Substitutions in a minibinder against a DUF427 protein

The target is a DUF427 domain-containing protein from an unclassified Mycobacterium.

Target sequence: MTHGHSGRRPIHIPTDEYPITVNPTGRRVTVRIGDEIIADSANALTLQESNHPAVQYIPLSDVKTDLLARSQTTSYCPFKGDAAYFHVTTAAGRCVADAIWTYEQPFAAVAPIAGHVAFYSDKADISVADA

Starting minibinder sequence: PPLRPDPEAERKLAAGEEALQGPPTPEVLAELEREGEELAAMVRAARGDEENLSYYLSYFRFFLSRHRKRLAR

Computed backbone of the complex, before any changes:
């Protein structure tokens, strides 16, 4: 894997043996840091990558974007594209570095996650309602 | 989630990717299998970084599977 300084970067397509799917979550997804709600959405997408835990991708319009600051951190996934990151600073003043990632121009296999963000589960409390 | 940096896991993943650019040989496959077992051992030994290393392992196994298929042709 290269991190943006090599010549040609590899691009890989999901397969039957390593599938990646993106589907509407169909349930309310709420993200908290401490007692503060950072995101609350009925329009999240669930990304399932092989047998890894599912990841909720939340429309940026459902996030309290005034709490976000663009990070200088970037990364590259050959299945998904370039990731950008946000820091979150809660109203209480807690700063959580690189709590959020996003793929602004995702590759075709995961195109629906454009305009969405995801949270690290060890940096935020993510809940998905039962009904 | 995006991969968090791990220099040893990164080196193994890069080697697996580079191997796909060359001819598929039994010798290359054997080396990739050994590297994959080492990476799997890192996941088992991890303390607090298991999920991250499991993504490295999954990506490496993706390369290994492609190499096996190329060799079987």

Every structure and binding outcome here is a computed prediction, and none has been checked by experiment.

Swap in L13Q and the binder ends up much weaker than the start in the prediction. L13, in the binder's first helix, lies against target M1, whereas the glutamine variant cannot be placed reliably on the target. A polar amide may be a poor replacement for leucine beside a hydrophobic methionine. The starting sequence remains the working design.

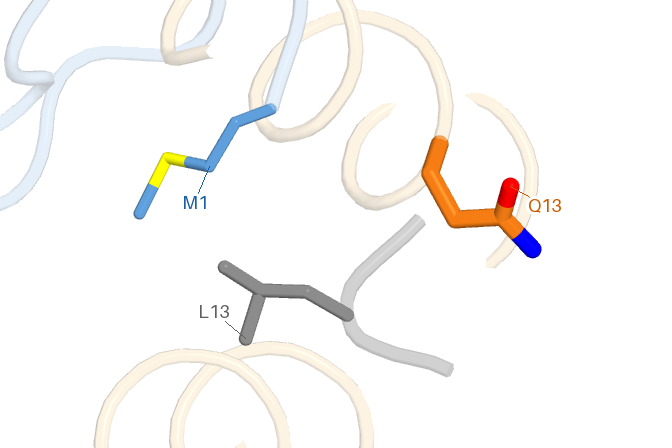
L13Q beside target M1, overlaid on the earlier pose, with the old side chain gray, the new one orange and the target blue. These views use one predicted model apiece and draw its polar contacts as dashes; only those that persist from model to model count as bonds in the text.

The pair P1I and E17L is likely a major setback for predicted binding. P1, in the binder's opening loop, rests on target W101 and Y120, while binder E17, in the first helix, touches target P10 and hydrogen-bonds to target H12. With both replaced, no dependable complex emerges. Isoleucine lacks proline's compact ring and leucine's side chain cannot hydrogen-bond, so either substitution could be responsible. Neither is kept.

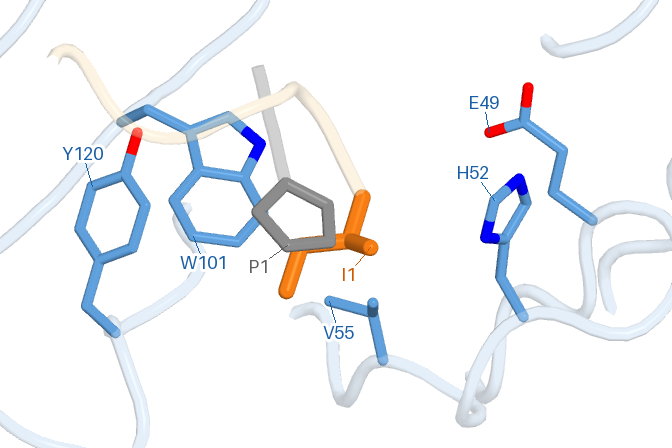
P1I with target E49, H52, V55, W101 and Y120.

If L13K is introduced, the predicted verdict for binding is severe impairment. The leucine contact with target M1 again gives way to an uncertain placement. Since both a neutral polar residue and a charged one do badly, this position seems to prefer a hydrophobic side chain, whether for the target's sake or for the binder's own fold.

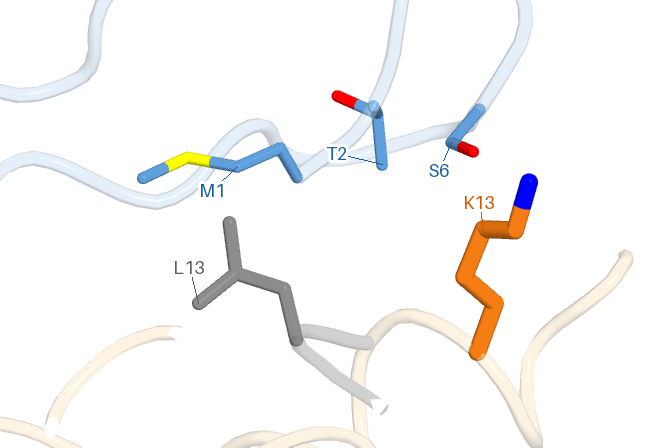
L13K overlaid on the earlier pose, near target M1, T2 and S6.

For the binder in complex with the target, F62M is predicted to reduce affinity sharply. F62, in the third helix, sits against target H12, Y18 and F79. Methionine still reaches Y18 and F79 but misses H12. Elsewhere, binder P2 loses its packing with target Y120, binder R4 its salt bridge to target D122, and binder R66 its hydrogen bond to target H12. A flat, rigid ring probably seats the binder on this aromatic patch better than a flexible chain does.

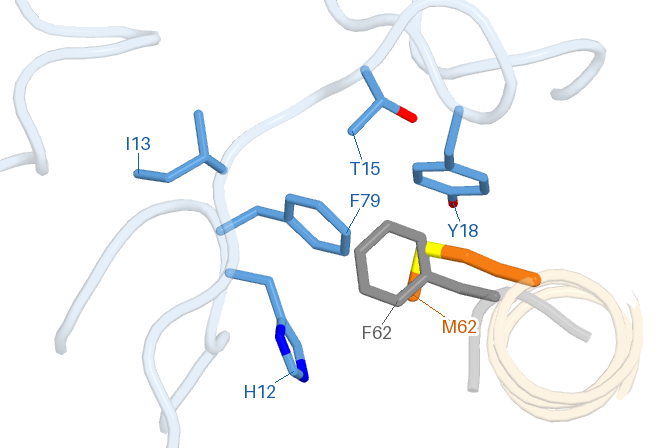
F62M among target H12, I13, T15, Y18 and F79.

Swap in S58Y and the modelled binding ends up far weaker. S58, also in the third helix, fits against target Y18 and H52 and hydrogen-bonds to the histidine. The tyrosine candidate has no well-defined bound position. It retains a hydroxyl, but on the far end of a large ring that probably does not fit the space serine occupies.

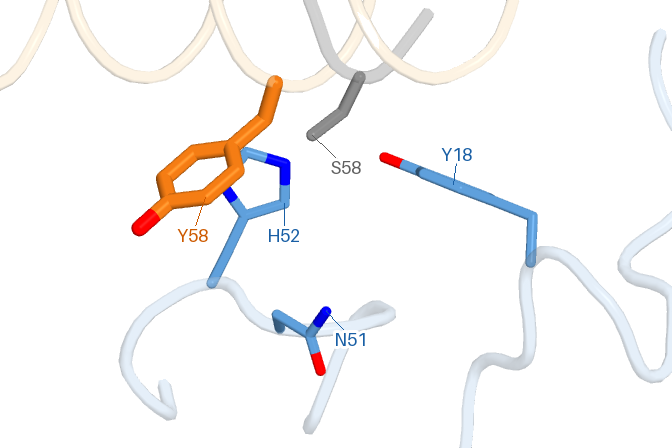
S58Y with target Y18, N51 and H52.

R4F is likely a large setback, according to the prediction. In the binder's opening loop, R4 lies along target Y120 and forms a salt bridge with target D122. With phenylalanine, the arrangement of the complex is left in doubt. A ring could in principle pack against tyrosine, but it offers no charge to the aspartate, which may explain the loss.

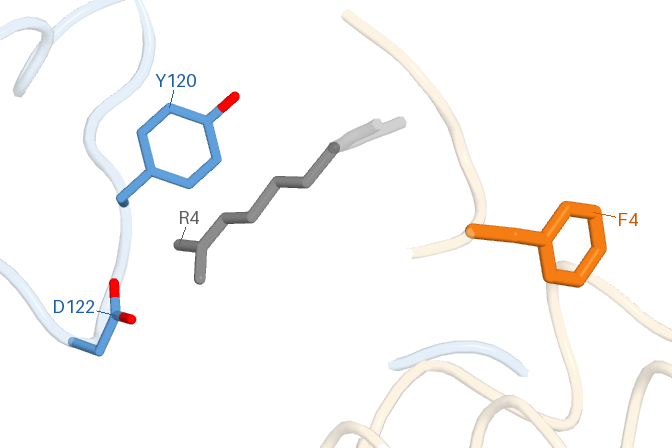
R4F overlaid on the earlier pose, beside target Y120 and D122.

If E10D is introduced, the computed verdict for binding is improvement. E10, in the first helix, only grazes target H3, and the aspartate makes no lasting contact with the target. The substitution keeps the negative charge and shortens the side chain by one methylene group. The contacts do not explain the gain. E10D joins the working design.

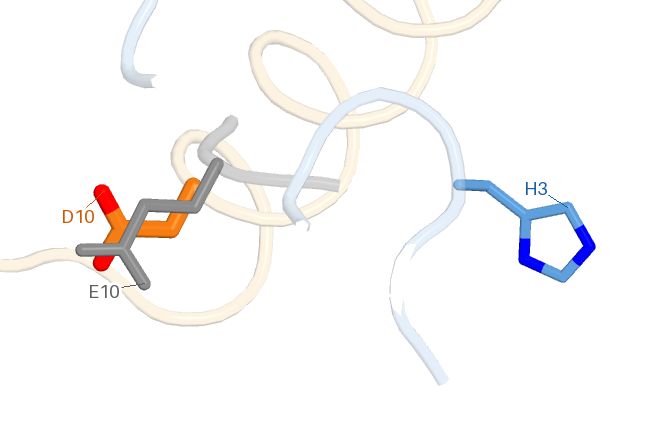
E10D near target H3.

Against this new working design, S58A is predicted to lower affinity greatly. Serine's contacts with target Y18 and H52 give way to a complex that cannot be modelled with confidence. Alanine removes the hydroxyl without adding bulk, so crowding cannot be the whole story at this position. The hydrogen bond to H52 probably matters too.

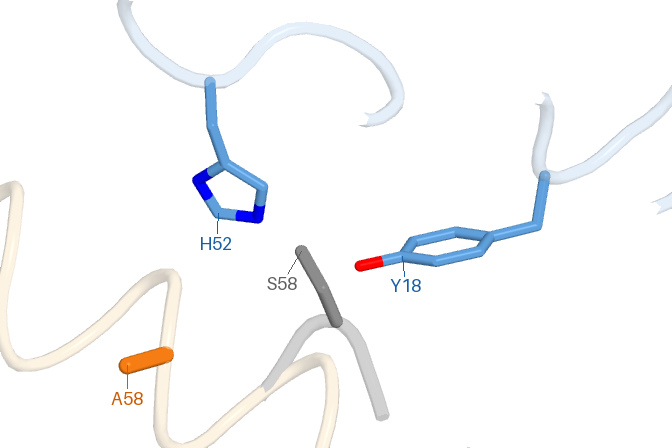
S58A overlaid on the earlier pose, with target Y18 and H52.

Swap in F63Y and the binder is expected to end up weaker. This third-helix position leans on target H12 as either phenylalanine or tyrosine, but with tyrosine, binder E17 loses its hydrogen bond to that same histidine. The added hydroxyl may disturb the polar arrangement around H12. A substitution can preserve its own contact and still cost a neighbour's.

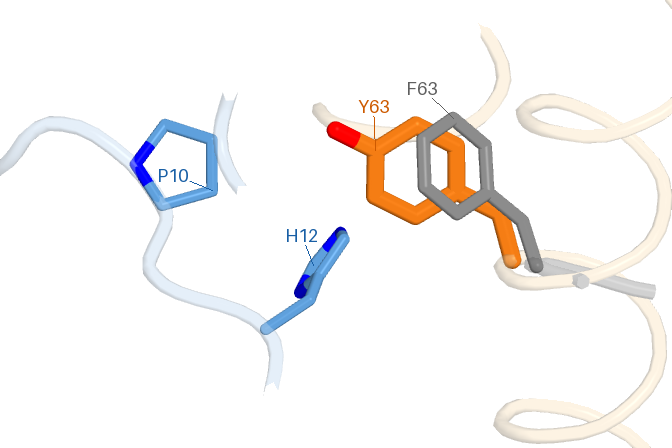
F63Y beside target P10 and H12.

S58R is likely a serious setback for computed binding. Where serine nestles against target Y18 and H52, arginine leaves the binder without a trustworthy placement. Taken with tyrosine and alanine, this suggests that the site needs a hydrogen-bonding group close to the backbone, and arginine carries its own at the end of a long chain.

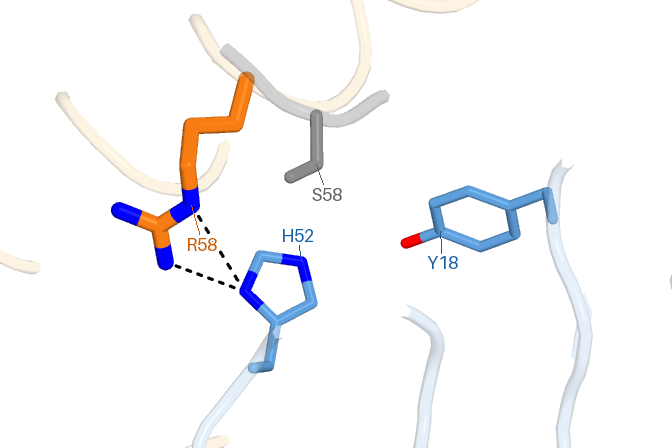
S58R with target Y18 and H52.

If V28M is introduced, binding is predicted to be impaired. The position lies in the binder's second helix, and neither valine nor methionine holds a contact with the target. An effect on the binder's own packing is possible, but the interface offers no explanation. Valine stays.

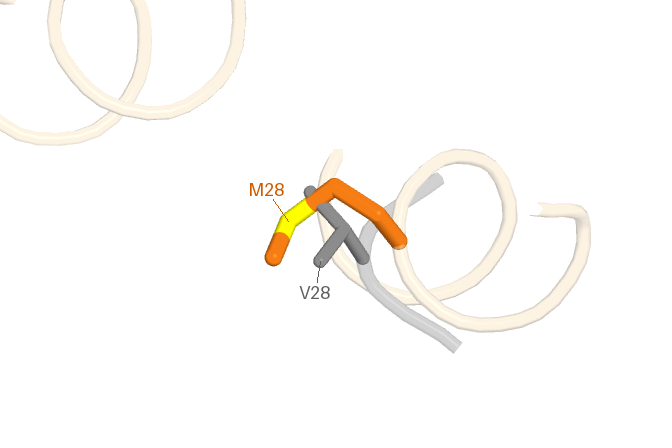
V28M, with no target residue near enough to draw.

For the modelled complex, S54R is roughly affinity-neutral. Serine at this third-helix position just brushes target H52, and arginine does the same. The position seems peripheral enough to accept a long, charged side chain, unlike binder S58 a helical turn away. The working design still carries only E10D.

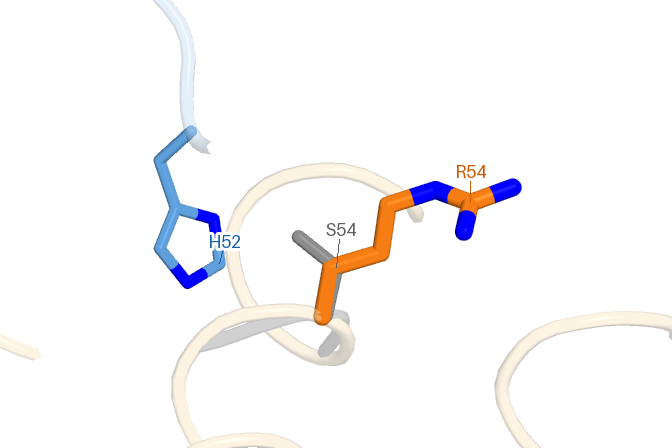
S54R near target H52.

Swap in P2A and Y59Q together and predicted binding ends up much weaker. In the working design, loop residue P2 tucks against target Y85, W101 and Y120, with a backbone hydrogen bond to Y120. Binder Y59, in the third helix, meets target Y18 and F79 and hydrogen-bonds to target E49. The candidate yields no convincing bound structure. Each substitution removes a ring from an aromatic patch, a plausible cost, but their effects cannot be separated.

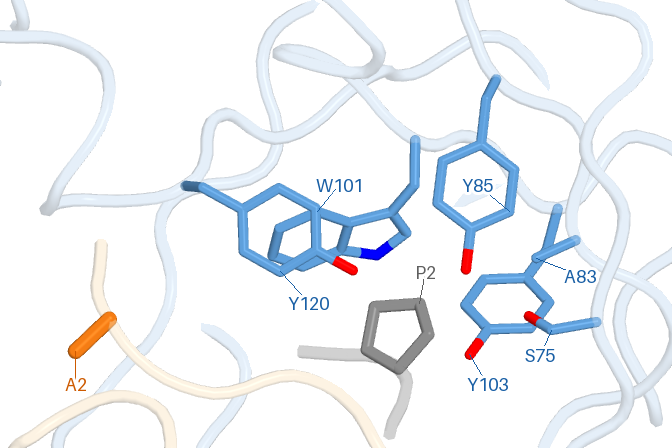
P2A overlaid on the earlier pose, among target residues including Y85, W101 and Y120.

E51W is likely a large setback in predicted affinity. E51, in the third helix, skims target P53 and S121, while tryptophan settles against target Y120. That tyrosine already supports binder P1 and P2, so the bulky indole may intrude on the loop's site, although those contacts are not seen to break. An added contact does not guarantee a better design.

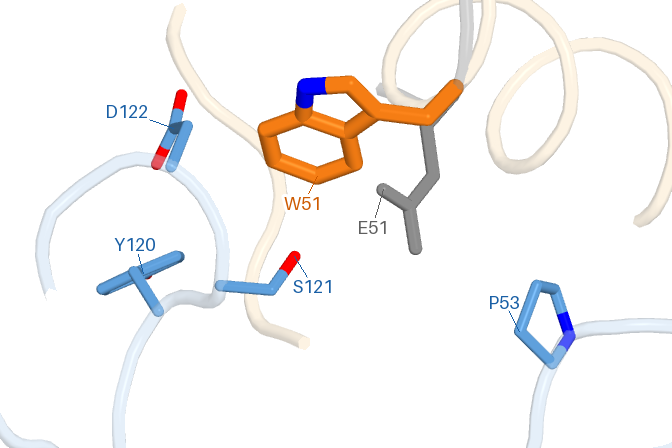
E51W with target P53, Y120, S121 and D122.

If Y59D is introduced, the expected verdict for binding is heavy impairment. Tyrosine packs with target Y18 and F79 and hydrogen-bonds to target E49, but the aspartate variant finds no reliable seat. It removes the aromatic surface and would bring a negative charge near the glutamate, and both probably count against it.

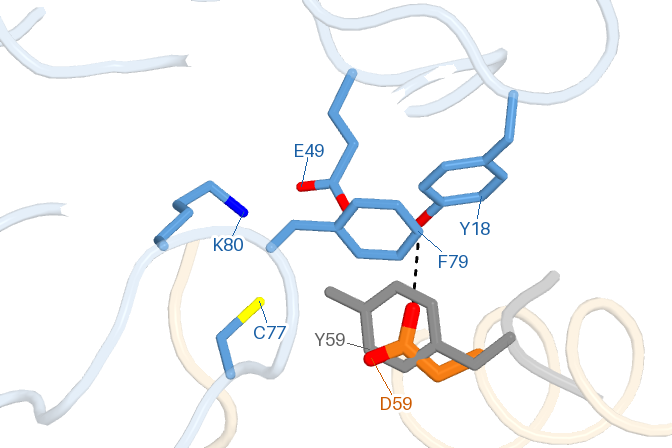
Y59D with target Y18, E49, C77, F79 and K80.

For the binder on its target, P2M is a strongly affinity-reducing substitution in the prediction. Methionine keeps the packing with target Y120 but loses target Y85 and W101, along with the backbone hydrogen bond. Binder Y59 gains contact with target C77 and P78, which does not compensate. Proline's ring probably both fits the aromatic pocket and holds the loop in shape.

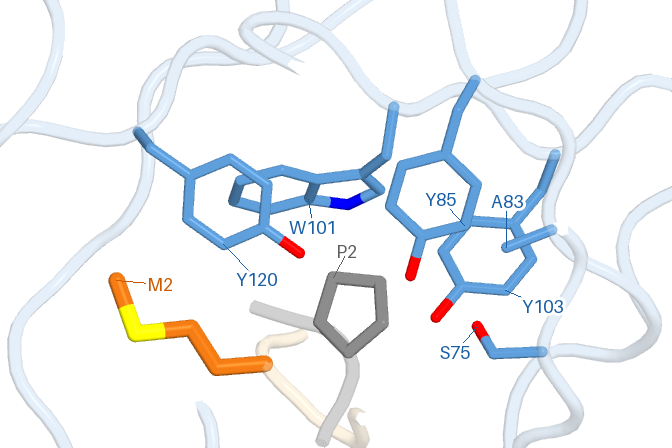
P2M among target residues including Y85, W101, Y103 and Y120.

Swap in Y55L and S58L and the binder ends up far weaker as modelled. Y55, in the third helix, rests against target E49 and H52, while its replacement only glances off target H52 and P53. Binder L58 still touches H52 but has neither serine's hydrogen bond nor its contact with target Y18. Binder Y59 shifts from target Y18 to H52, and binder F63 leaves target H12. The helix appears to sit differently. This fits the other results at position 58, though the share due to Y55L is unknown.

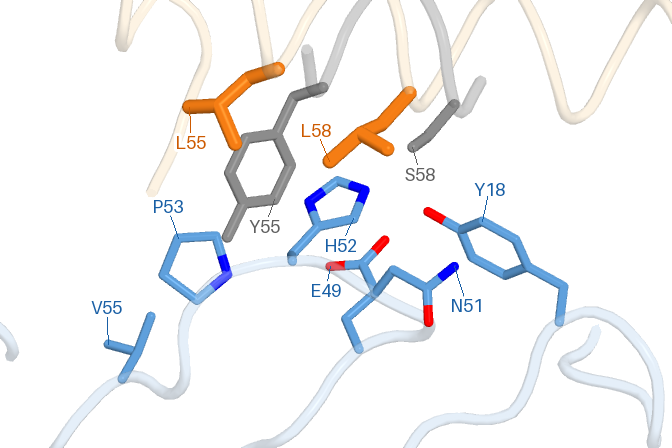
Y55L and S58L with target residues including Y18, E49, H52 and P53.

Combining R4E with S54P is likely a severe setback for predicted binding. Binder R4 pairs with target D122 and binder S54 lightly touches target H52, but the double variant has no clear docking position. Glutamate would face a like charge, and proline can distort a helix, so either may be at fault. Both are dropped.

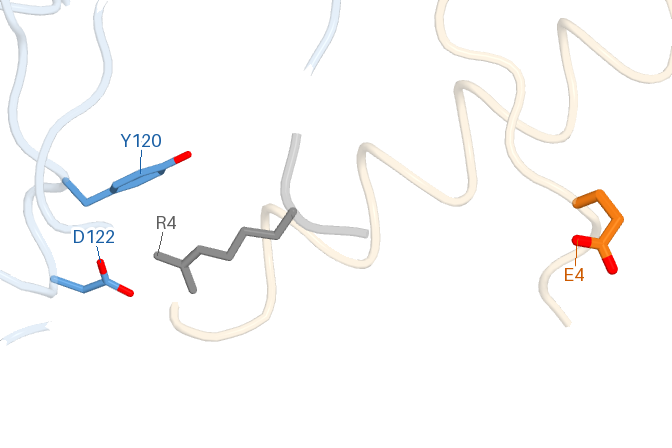
R4E overlaid on the earlier pose, beside target Y120 and D122.

If Y59W and F63V are introduced together, the predicted verdict for binding is improvement. Like tyrosine, binder W59 hydrogen-bonds to target E49 and lies against target F79. It also reaches target C77 and P78, and its contact with target Y18 becomes a hydrogen bond. The smaller binder V63 scarcely reaches target H12. Nearby, binder S58 gains a hydrogen bond to target Y18 while losing its packing with target H52, and binder F62 adds contact with target T15. The larger indole plausibly fills this patch more fully while retaining a hydrogen-bond donor, but neither substitution is tested alone, so the credit belongs to the pair. Both are kept.

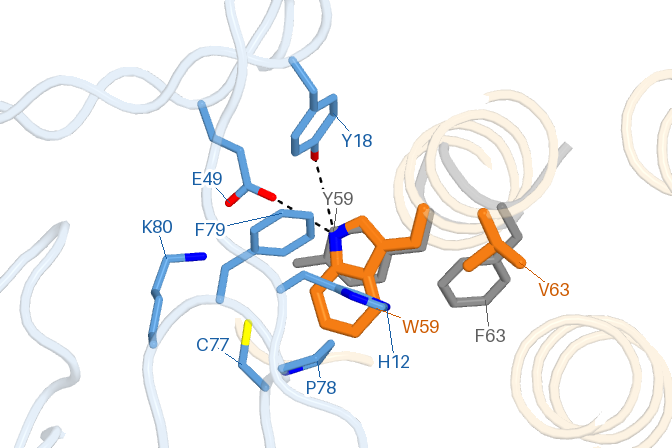
Y59W and F63V with target H12, Y18, E49, C77, P78, F79 and K80.

The best design overall carries E10D, Y59W and F63V. It is predicted to bind better than the start, and its interface is modelled with confidence.

Final sequence: PPLRPDPEADRKLAAGEEALQGPPTPEVLAELEREGEELAAMVRAARGDEENLSYYLSWFRFVLSRHRKRLAR

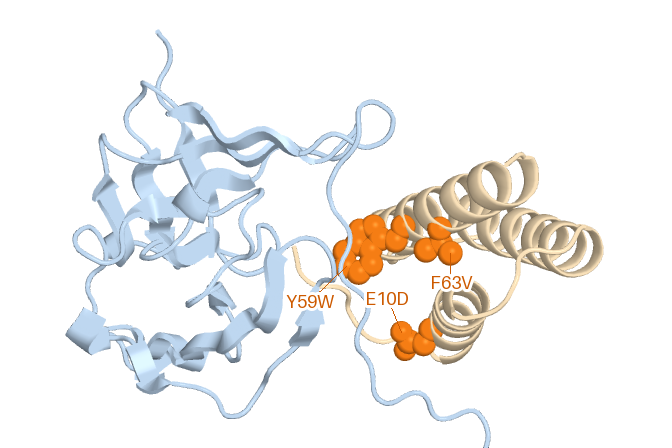
The whole final complex, with the target pale blue, the binder pale orange and the side chains that differ from the start as orange spheres.

The predictions favor a binder that holds this target mainly through its opening loop and third helix. In the loop, they favor prolines against the target's aromatic rings, P1 on W101 and Y120 and P2 on those and Y85, with the clearer evidence for P2. They also favor a positive side chain at binder position 4, facing target D122.

On the third helix, they favor a small hydrogen-bonding serine at 58 beside target Y18 and H52, and phenylalanine at 62 across target H12, T15, Y18 and F79. Position 59 does best with an aromatic hydrogen-bond donor facing target E49 and F79, preferably tryptophan accompanied by valine at 63. Further support comes from binder Y55 on target E49 and H52, binder E17 on target P10 and H12, and a salt bridge from binder K69 to target E17, though none of these is varied alone. In the first helix, aspartate at 10 and leucine at 13 are favored even though neither is among the final interface contacts.

The predictions argue against removing the rings at binder positions 2, 59 and 62, replacing S58, losing the positive charge at 4, or making 13 polar. They also disfavor tryptophan at 51, tyrosine at 63 and methionine at 28, while position 54 accepts arginine with no clear gain or loss.